# Mutating an antibody Fv against a fungal Inhibitor I9 domain

The starting design is an antibody Fv modelled on the strands and adjoining loops of the Inhibitor I9 domain of subtilisin-like protease CPC735_012930, from Coccidioides posadasii. All structures and outcomes here are predicted by computer, not measured in experiments.

Target: SYIVVMKDGTSSSDLKSHMNWAANVHHGNLAKQGPSRSIGFQFSFDIGGWRGYSGKFDNDTLNAIVNNAHVKYVEPDRM

Starting design: VH: QVQLVQSGAEVKKPGASVKVSCKAFGYIPRIRIIHWVRQAPGQGLEWVGWIGPQKGETNYAQKFQGRVTMTRDTSISTAYMELSRLRSDDTAVYYCARLSIALRSLDIWGQGTMVTVSS VL: DIQMTQSPSSVSASVGDRVTIACRASESIGNNLNWYQQRPGKAPQLLIYAASDLESGVPSRFSGSGSGTDFTLTINSLQPEDFATYYCQQLDLQRATFGGGTKLEIK

Predicted complex (target, then binder):
């Protein structure tokens, strides 16, 4: 699993919009591959303004997320 | 692999303060959310609070509010817990532990720091 | 805050026995329930997360079950290294609460 951390000052609404965008990217990848690959969001977090989410994503989806303007960084949750 | 290493045992008198450190080693250089948990001799685990990775945001158990201060130094991957106005019932082993967001659990624990408060 | 009630507080058992430990939350916590094992003189170690998922390296003789308010940890075919204290824990991203612990002793 990876965590995706949003840039400092990202609002709750911006996080929600980003996650909707990321979900659409993920669904697009599922449509290309069929319904048997269900990888996606696990949890979102907002801990005193530290905002983001965890998930299991394929490489194409991770690349899109890493390059998103609202994303500060992406890293493995464990390791 | 990630490892948390805590500072050594402390002996303090009532009314003093103690500051325990917790240094992260391993692949990920950023400290994330660090929980502090204590255990009095022969007793169960008691949650003290946590410190976050971004602005030093904290959340303390009500019992410790006003006496505990958690801080961090991201440049050396170290979290700190300071407990003031110590009394004998603060004698305990103090643990730091890392929160895994994906597991929503404390997956890596420090070795513990014994703090003894006696006259 | 959510209160976690763990029972029994201690249990005596023999190697090879099956042991069940209960944990009850004061309100529904879904599956946000963790179990930790603490051997004498050691730090706790994560055993089970999300009520039923085993942490890496945990033997399959351990299992967790339940959701909502009632949870159990089961150890099948108890081994000498399993004599330890077990804690359940509710953890949301804001606060955490431990159960009182269950000390598992050799009979």
């Amino acid at each position: 699993s990876y965590i995706v951390v949003m840039k400092d000052g990202t609002s709750s609404s911006d996080l929600k919009s980003h996650m909707n965008w990321a979900a659409n990217v993920h669904h697009g990848n599922l449509a290309k591959q069929g319904p048997s690959r269900s990888i996606g969001f696990q949890f979102s977090f907002d801990i005193g303004g530290w905002r983001g989410y965890s998930g299991k994503f394929d490489n194409d989806t991770l690349n899109a997320i890493v390059n998103n303007a609202h994303v500060k960084y992406v890293e493995p949750d464990r390791m | 692999q990630v490892q948390l290493v805590q500072s050594g045992a402390e002996v303090k008198k009532p009314g003093a303060s103690v500051k325990v450190s917790c240094k992260a080693f391993g692949y990920i250089p950023r400290i994330r959310i660090i929980h502090w948990v204590r255990q009095a001799p022969g007793q169960g685990l008691e949650w003290v609070g946590w410190i976050g990775p971004q602005k030093g945001e904290t959340n303390y158990a009500q019992k410790f509010q006003g006496r505990v201060t958690m801080t961090r130094d991201t440049s050396i991957s170290t979290a700190y817990m300071e407990l003031s106005r110590l009394r004998s019932d603060d004698t305990a082993v103090y643990y730091c532990a890392r929160l895994s967001i994906a597991l929503r659990s404390l997956d890596i624990w420090g070795q513990g720091t014994m703090v003894t408060v006696s006259s | 805050d959510i209160q976690m009630t763990q029972s029994p507080s201690s249990v005596s058992a023999s190697v090879g026995d099956r042991v069940t430990i209960a944990c009850r939350a004061s309100e529904s916590i879904g599956n946000n329930l963790n179990w930790y094992q603490q051997r004498p003189g050691k730090a706790p170690q994560l055993l089970i997360y999300a009520a039923s998922d085993l942490e890496s390296g945990v033997p399959s003789r351990f299992s967790g079950s339940g959701s909502g308010t009632d949870f159990t940890l089961t150890i099948n075919s108890l081994q000498p290294e399993d004599f330890a204290t077990y804690y359940c824990q509710q953890l949301d991203l804001q606060r955490a609460t431990f159960g009182g612990g269950t000390k598992l002793e050799i009979k």

Numbering is sequential along each chain, not an antibody scheme. Binder residues are marked VH or VL; unmarked residues belong to the target.

VH Ile101 in CDR-H3 rests on a hydrophobic patch of Ile3, Phe45 and Trp50. In CDR-H1, VH Arg32 forms salt bridges with Glu75 and Asp77, while VH Asp107 and VL Glu55 pair with Arg78 from other loops. Each candidate is built on, and compared with, the best so far: the working design.

## Candidate 1

VH Ile31, in CDR-H1, has no stable contact with the target. What does mutating VH isoleucine 31 to leucine do?

Result: Computed binding goes up slightly, and the mutation is kept. Leucine makes no lasting contact either. VH Arg98 no longer sits near the like-charged Arg78, which may ease repulsion.

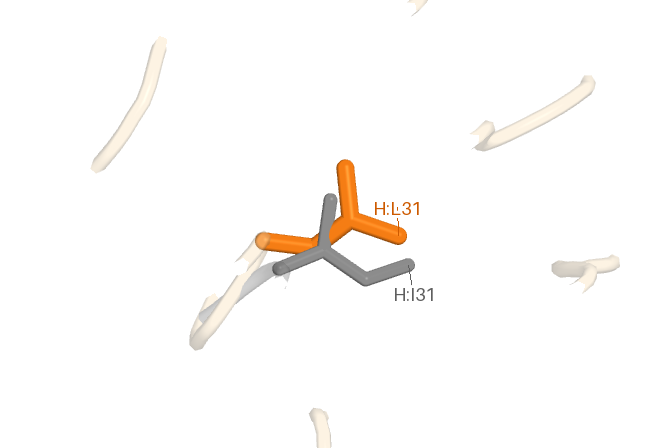
VH isoleucine 31 to leucine, old side chain gray and new orange, with no target residue (blue in other close-ups) near enough to draw. Throughout, dashed lines are the polar contacts of just the one model drawn; some don't hold up in repeat predictions, and the text doesn't count them.

## Candidate 2

In CDR-H3, VH Ile101 covers the hydrophobic patch and hydrogen-bonds through its backbone to Asp77, while VH Leu103 leans on Arg78. What follows from VH isoleucine 101 to alanine plus VH leucine 103 to glutamate?

Result: The pair underperforms badly in silico and is dropped. No reliable binding pose emerges. Lost hydrophobic surface is a plausible cause, but neither mutation can be singled out.

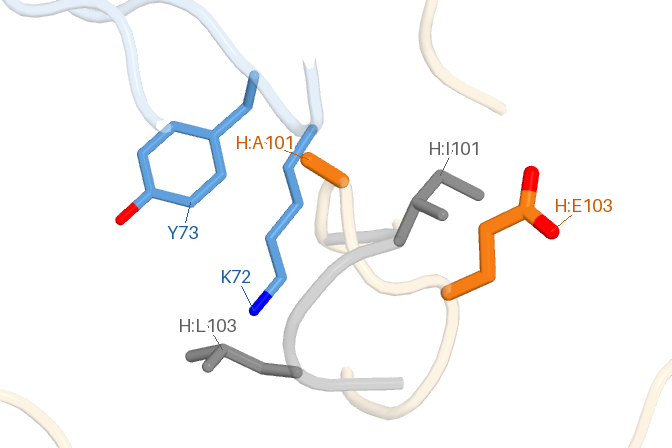
VH isoleucine 101 to alanine and VH leucine 103 to glutamate near Lys72 and Tyr73, with the old binder overlaid on the new pose.

## Candidate 3

VH Ile33 in CDR-H1 touches Ile47 and the target's Trp50; VL Glu55 in CDR-L2 pairs with Arg78. How do VH isoleucine 33 to alanine and VL glutamate 55 to tryptophan fare together?

Result: A much weaker binder is expected, so neither is kept. The Fv cannot be placed with confidence, perhaps because it gives up hydrophobic contact and a charge partner at once.

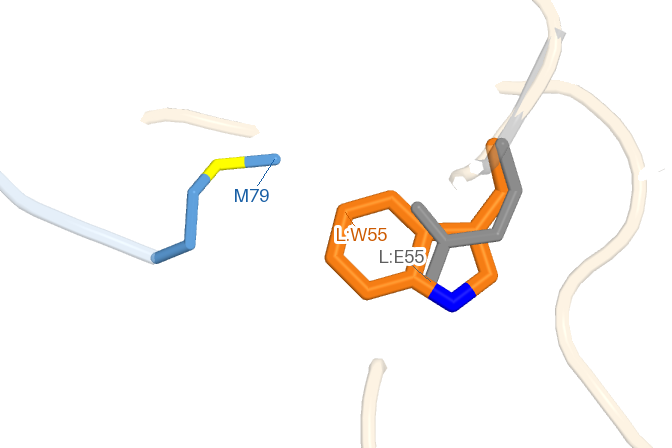
VL glutamate 55 to tryptophan near Met79, with the old binder overlaid on the new pose.

## Candidate 4

VH Arg32 pairs with Glu75 and Asp77, hydrogen-bonds to the backbone of Pro76 and Asp77, and touches Ile3 and the target's Trp50. What if VH arginine 32 to glutamine accompanies VL glutamate 55 to alanine, a change at Arg78's partner?

Result: Computed binding goes down sharply, and the working design stands. The pose becomes uncertain. Removing charges that complement the target probably contributes, though their shares are unknown.

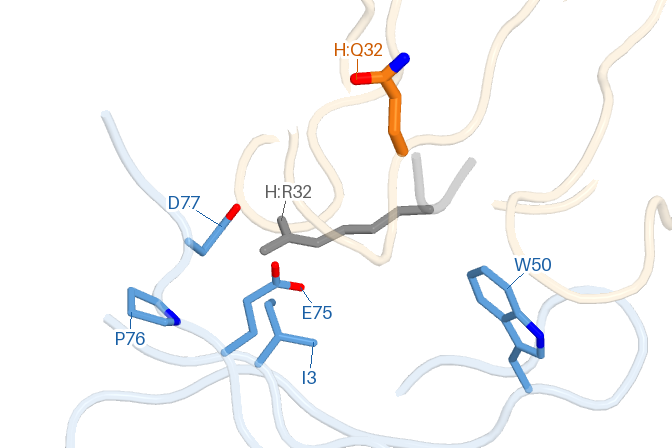
VH arginine 32 to glutamine among the target's Ile3, Trp50, Glu75, Pro76 and Asp77.

## Candidate 5

VH Arg104 in CDR-H3 lies against Phe43. What is the effect of VH arginine 104 to leucine?

Result: Computed binding is about level, and arginine stays. Leucine also meets Phe43, suggesting that either side chain's hydrocarbon can serve the ring. VH Lys55, VH Glu57 and VH Arg98 gain contacts, while VL Leu93 leaves Ile47.

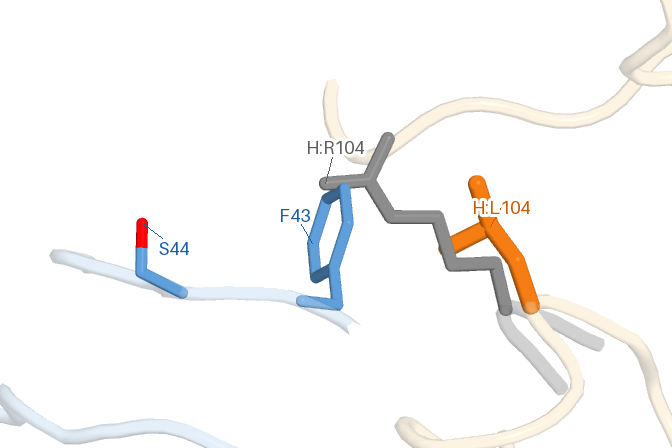
VH arginine 104 to leucine beside Phe43 and Ser44.

## Candidate 6

VL Glu55 forms a salt bridge with Arg78. What does VL glutamate 55 to tyrosine do alone?

Result: It is expected to hurt and is discarded. Tyrosine lies against Arg78 and VL Ser56 hydrogen-bonds to it, but VH Asp107 and VH Leu103 lose their hold on that arginine, and VH Ala102 loses its backbone bond to Asp77. A neutral ring seems a poor substitute for negative charge here.

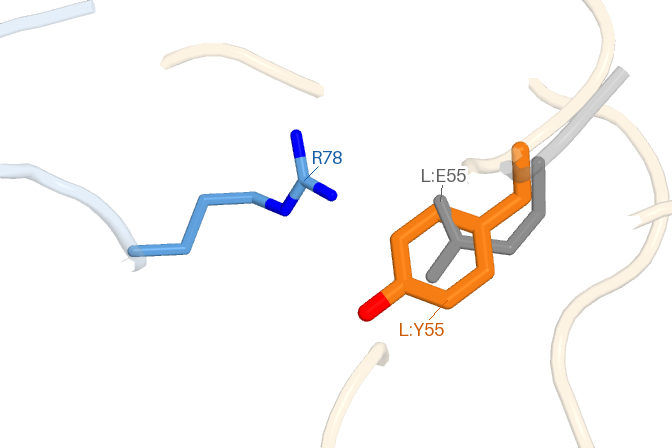
VL glutamate 55 to tyrosine beside Arg78.

## Candidate 7

VH Pro53 in CDR-H2 rests on the target's Trp50. How does VH proline 53 to isoleucine compare?

Result: It outperforms the working design in silico and replaces it. Isoleucine has no stable target contact, but CDR-H1 rearranges. VH Tyr27 reaches Arg78 and the Pro76 backbone, and the VH Arg30 backbone bonds to Glu75. VH Arg32 gives up its Glu75 salt bridge and its bonds to the target backbone. Removing the rigid proline may let the neighboring loops settle differently.

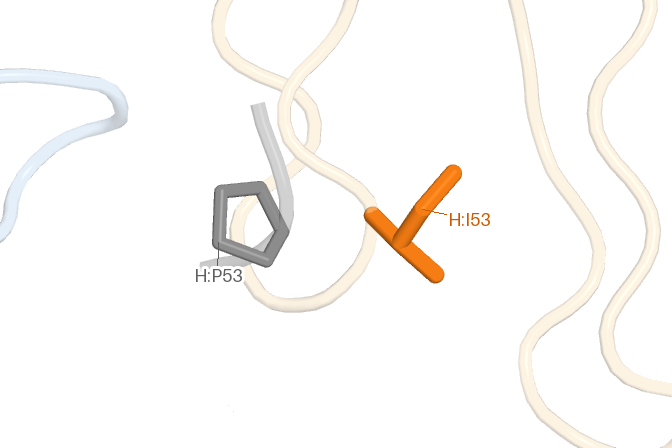
VH proline 53 to isoleucine, with the old binder overlaid on the new pose and no target residue near enough to draw.

## Candidate 8

VH Leu31 now sits on Phe45 and the target's Trp50, its backbone bonded to Glu75. What happens on reverting VH leucine 31 to isoleucine?

Result: Computed binding hardly moves, so leucine remains. Isoleucine keeps those contacts and adds Val5, while VH Lys55 loses a salt bridge with Asp8. The patch appears to accommodate either isomer in this setting.

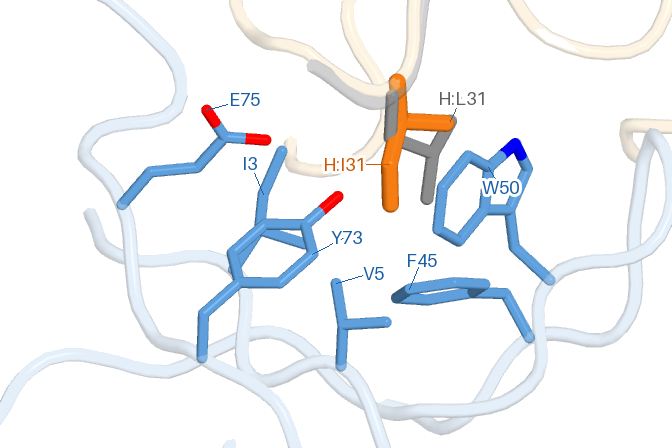
VH leucine 31 to isoleucine among the target's Val5, Phe45, Trp50 and Glu75.

## Candidate 9

VH Arg32 now lacks a stable contact, and VH Ala102 in CDR-H3 touches Asp77 and bonds to it through the backbone. What comes of VH arginine 32 to leucine with VH alanine 102 to serine?

Result: This candidate is expected to be a stronger binder, and both mutations carry forward. Serine keeps alanine's contacts and adds a side-chain hydrogen bond to Asp77; leucine stays disengaged. VH Pro29 leaves Glu75, and VL Leu93 leaves Phe45. A hydroxyl suits a carboxylate and may explain the gain, but neither mutation is tested alone.

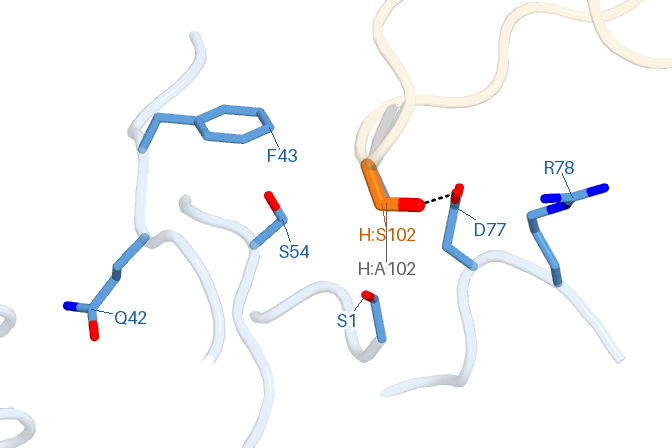
VH alanine 102 to serine with target residues including Phe43, Asp77 and Arg78.

## Candidate 10

VH Ile33 now only grazes Ile47 and Gly48. What does VH isoleucine 33 to leucine change?

Result: The two designs perform alike in silico, and isoleucine stays. Leucine settles against Ile47 and VH Glu57 bonds to the target's Trp50, but CDR-H2 loses contacts with Gly48 and Gly49. Gains and losses may cancel.

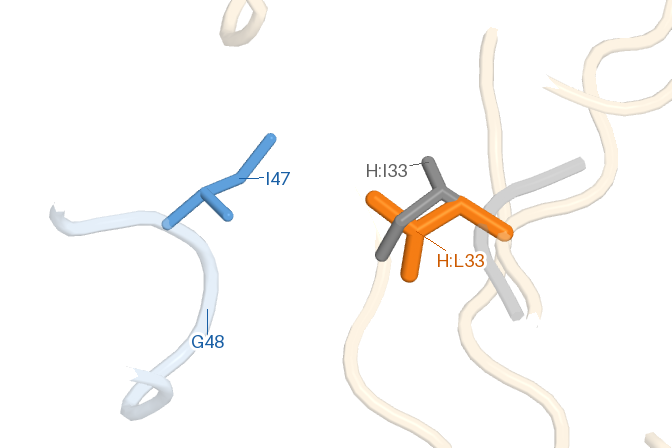
VH isoleucine 33 to leucine beside Ile47 and Gly48.

## Candidate 11

In CDR-H3, VH Arg98 now pairs with Asp77 and bonds to its backbone, despite lying near Arg78. VH Ser100 also hydrogen-bonds to Asp77. How do VH arginine 98 to asparagine and VH serine 100 to tryptophan perform?

Result: Computed binding goes down steeply, and both are rejected. Tryptophan bonds to Asp77 and presses against it and Arg78, but asparagine holds nothing. VH Tyr27 leaves Pro76 and VH Leu103 leaves Arg78. The missing salt bridge, the added bulk or both probably outweigh new contacts from VH Gln1 and VL Leu93.

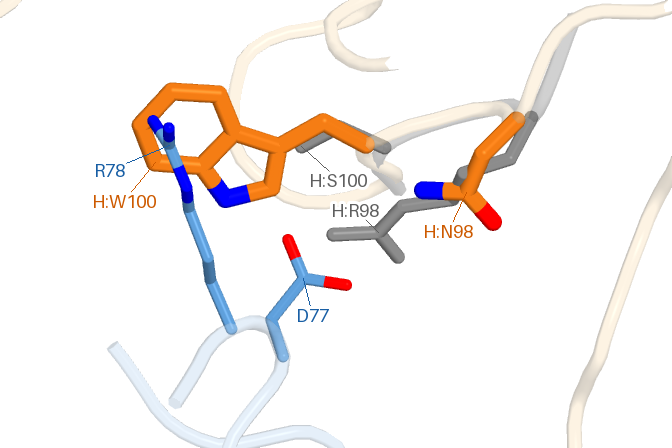
VH arginine 98 to asparagine and VH serine 100 to tryptophan beside Asp77 and Arg78.

## Candidate 12

VH Ile33 still just brushes Ile47 and Gly48. What about VH isoleucine 33 to tyrosine?

Result: It is expected neither to help nor to hurt, and is not kept. Tyrosine contacts Ile47 and bonds to its backbone. Its CDR-H1 neighbors gain contacts too, but VH Leu31 loses its backbone bonds to Tyr73 and Glu75, apparently an even trade.

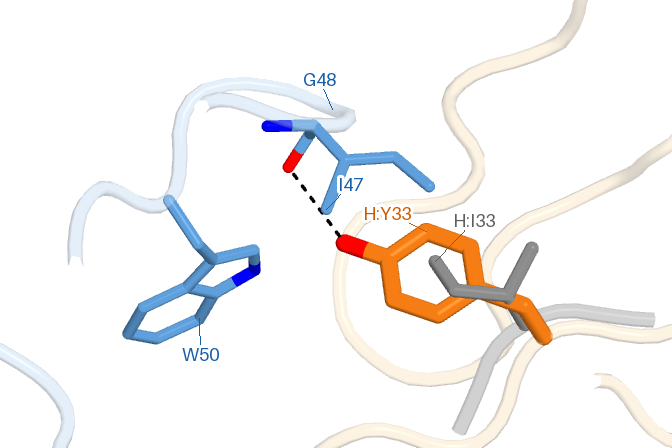
VH isoleucine 33 to tyrosine beside the target's Ile47, Gly48 and Trp50.

## Candidate 13

VH Arg104 still lies on Phe43. How does VH arginine 104 to leucine fare in the current working design?

Result: It underperforms slightly in silico, so arginine remains. Leucine keeps the Phe43 contact and VL Leu93 gains Phe45 and Ile47, but VL Gln94 loses its hydrogen bond to the Asp46 backbone. That indirect loss may explain the small cost this time.

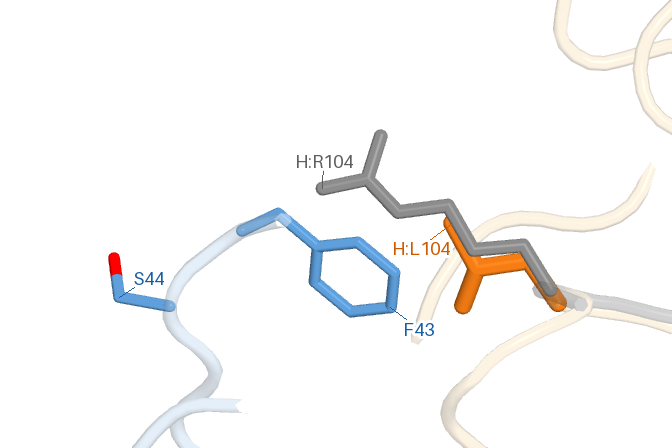
VH arginine 104 to leucine next to Phe43 and Ser44.

## Candidate 14

VH Glu57 in CDR-H2 touches Gly48 and hydrogen-bonds to the backbone of Gly48 and Gly49. What follows from VH glutamate 57 to threonine?

Result: Computed binding is essentially unchanged, and glutamate stays. Threonine holds Gly48 but not Gly49; elsewhere, VH Arg30 gains contact with Glu75 and VH Leu31 loses its Tyr73 bond. This stretch of target backbone seems content with a neutral polar partner.

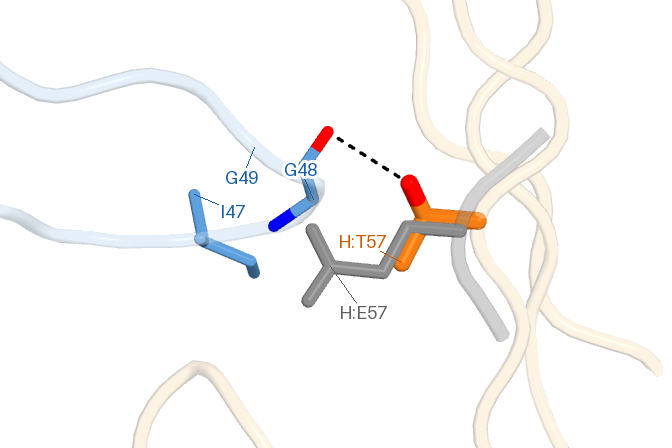
VH glutamate 57 to threonine beside Ile47, Gly48 and Gly49.

## Candidate 15

VH Leu31 rests on Phe45 and the target's Trp50, with backbone bonds to Tyr73 as well as Glu75. What does VH leucine 31 to isoleucine do now?

Result: Computed binding probably goes down, and leucine is retained. Isoleucine again adds Val5, but the Tyr73 bond disappears. Branching near the backbone may disturb that bond, which was not there to lose in candidate 8.

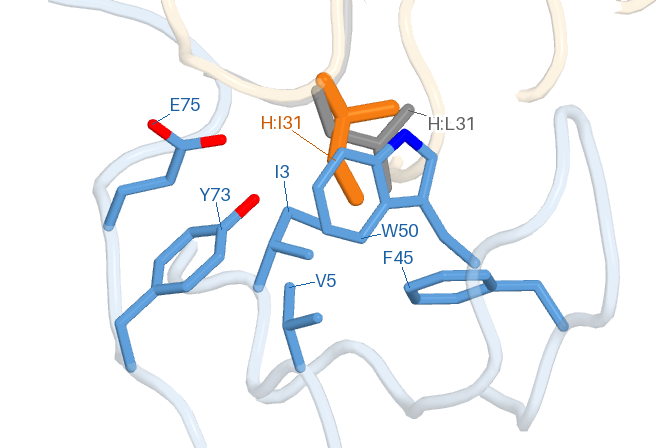
VH leucine 31 to isoleucine among the target's Val5, Phe45, Trp50, Tyr73 and Glu75.

## Candidate 16

VH Ile101 contacts Ile3 and Phe45, and both it and VH Ser102 hydrogen-bond to Asp77. What is the effect of VH isoleucine 101 to tyrosine with VH serine 102 to threonine?

Result: The pair is expected to hurt greatly and is set aside. No dependable pose is found. Larger side chains may crowd the fit around Asp77, though either mutation could be responsible.

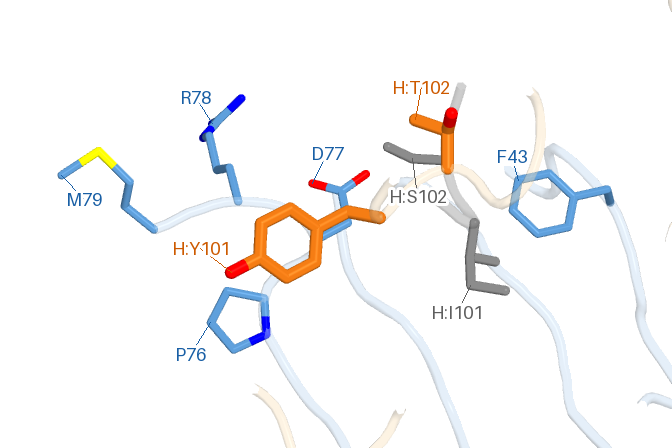
VH isoleucine 101 to tyrosine and VH serine 102 to threonine near Phe43 and Pro76 through Met79, with the old binder overlaid on the new pose.

## Candidate 17

VH Arg30 lies along Tyr73 with its backbone bonded to Glu75, and VH Arg104 meets Phe43. How do VH arginine 30 to leucine and VH arginine 104 to tyrosine fare?

Result: A far weaker binder is expected, and neither is adopted. The pose is too uncertain for contacts to explain the loss or assign it to either mutation.

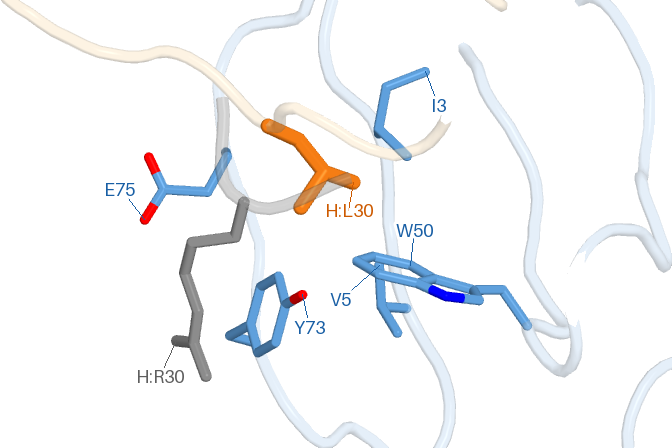
VH arginine 30 to leucine with the target's Ile3, Val5, Trp50, Tyr73 and Glu75.

## The final design

Candidate 9 is the best overall and far outperforms the starting design in silico. Its mutations are all in VH: isoleucine 31 to leucine, arginine 32 to leucine, proline 53 to isoleucine and alanine 102 to serine.

Final design: VH: QVQLVQSGAEVKKPGASVKVSCKAFGYIPRLLIIHWVRQAPGQGLEWVGWIGIQKGETNYAQKFQGRVTMTRDTSISTAYMELSRLRSDDTAVYYCARLSISLRSLDIWGQGTMVTVSS VL: DIQMTQSPSSVSASVGDRVTIACRASESIGNNLNWYQQRPGKAPQLLIYAASDLESGVPSRFSGSGSGTDFTLTINSLQPEDFATYYCQQLDLQRATFGGGTKLEIK

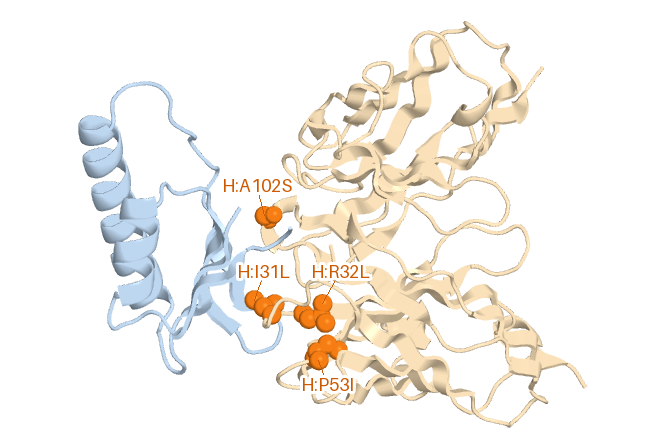
The final complex, target pale blue and binder pale orange, with side chains that differ from the start as orange spheres.

## What this target wants

The predictions favor polar and charged partners for Asp77 and Arg78. VH Arg98 and the small hydroxyl side chains of VH Ser100 and VH Ser102 surround the aspartate. Acidic VH Asp107 and VL Glu55 meet the arginine, with VH Leu103 alongside.

On the strands, they favor medium aliphatic side chains: VH Ile101 on Ile3 and Phe45, and VH Leu31 on Phe45 and the target's Trp50, with CDR-H1 backbone bonds to Tyr73 and Glu75. VH Arg30 and VH Arg104 cover Tyr73 and Phe43. Isoleucine is preferred to proline at VH 53, apparently for indirect reasons. Near Ile47 and Gly48 there is latitude, as VH 33 accepts leucine or tyrosine and VH 57 accepts threonine.

The predictions argue against trading VL Glu55 for a neutral ring. They also suggest caution about resizing VH 100 to 102 or replacing VH Arg30 or VH Arg98, though that evidence comes only from paired mutations.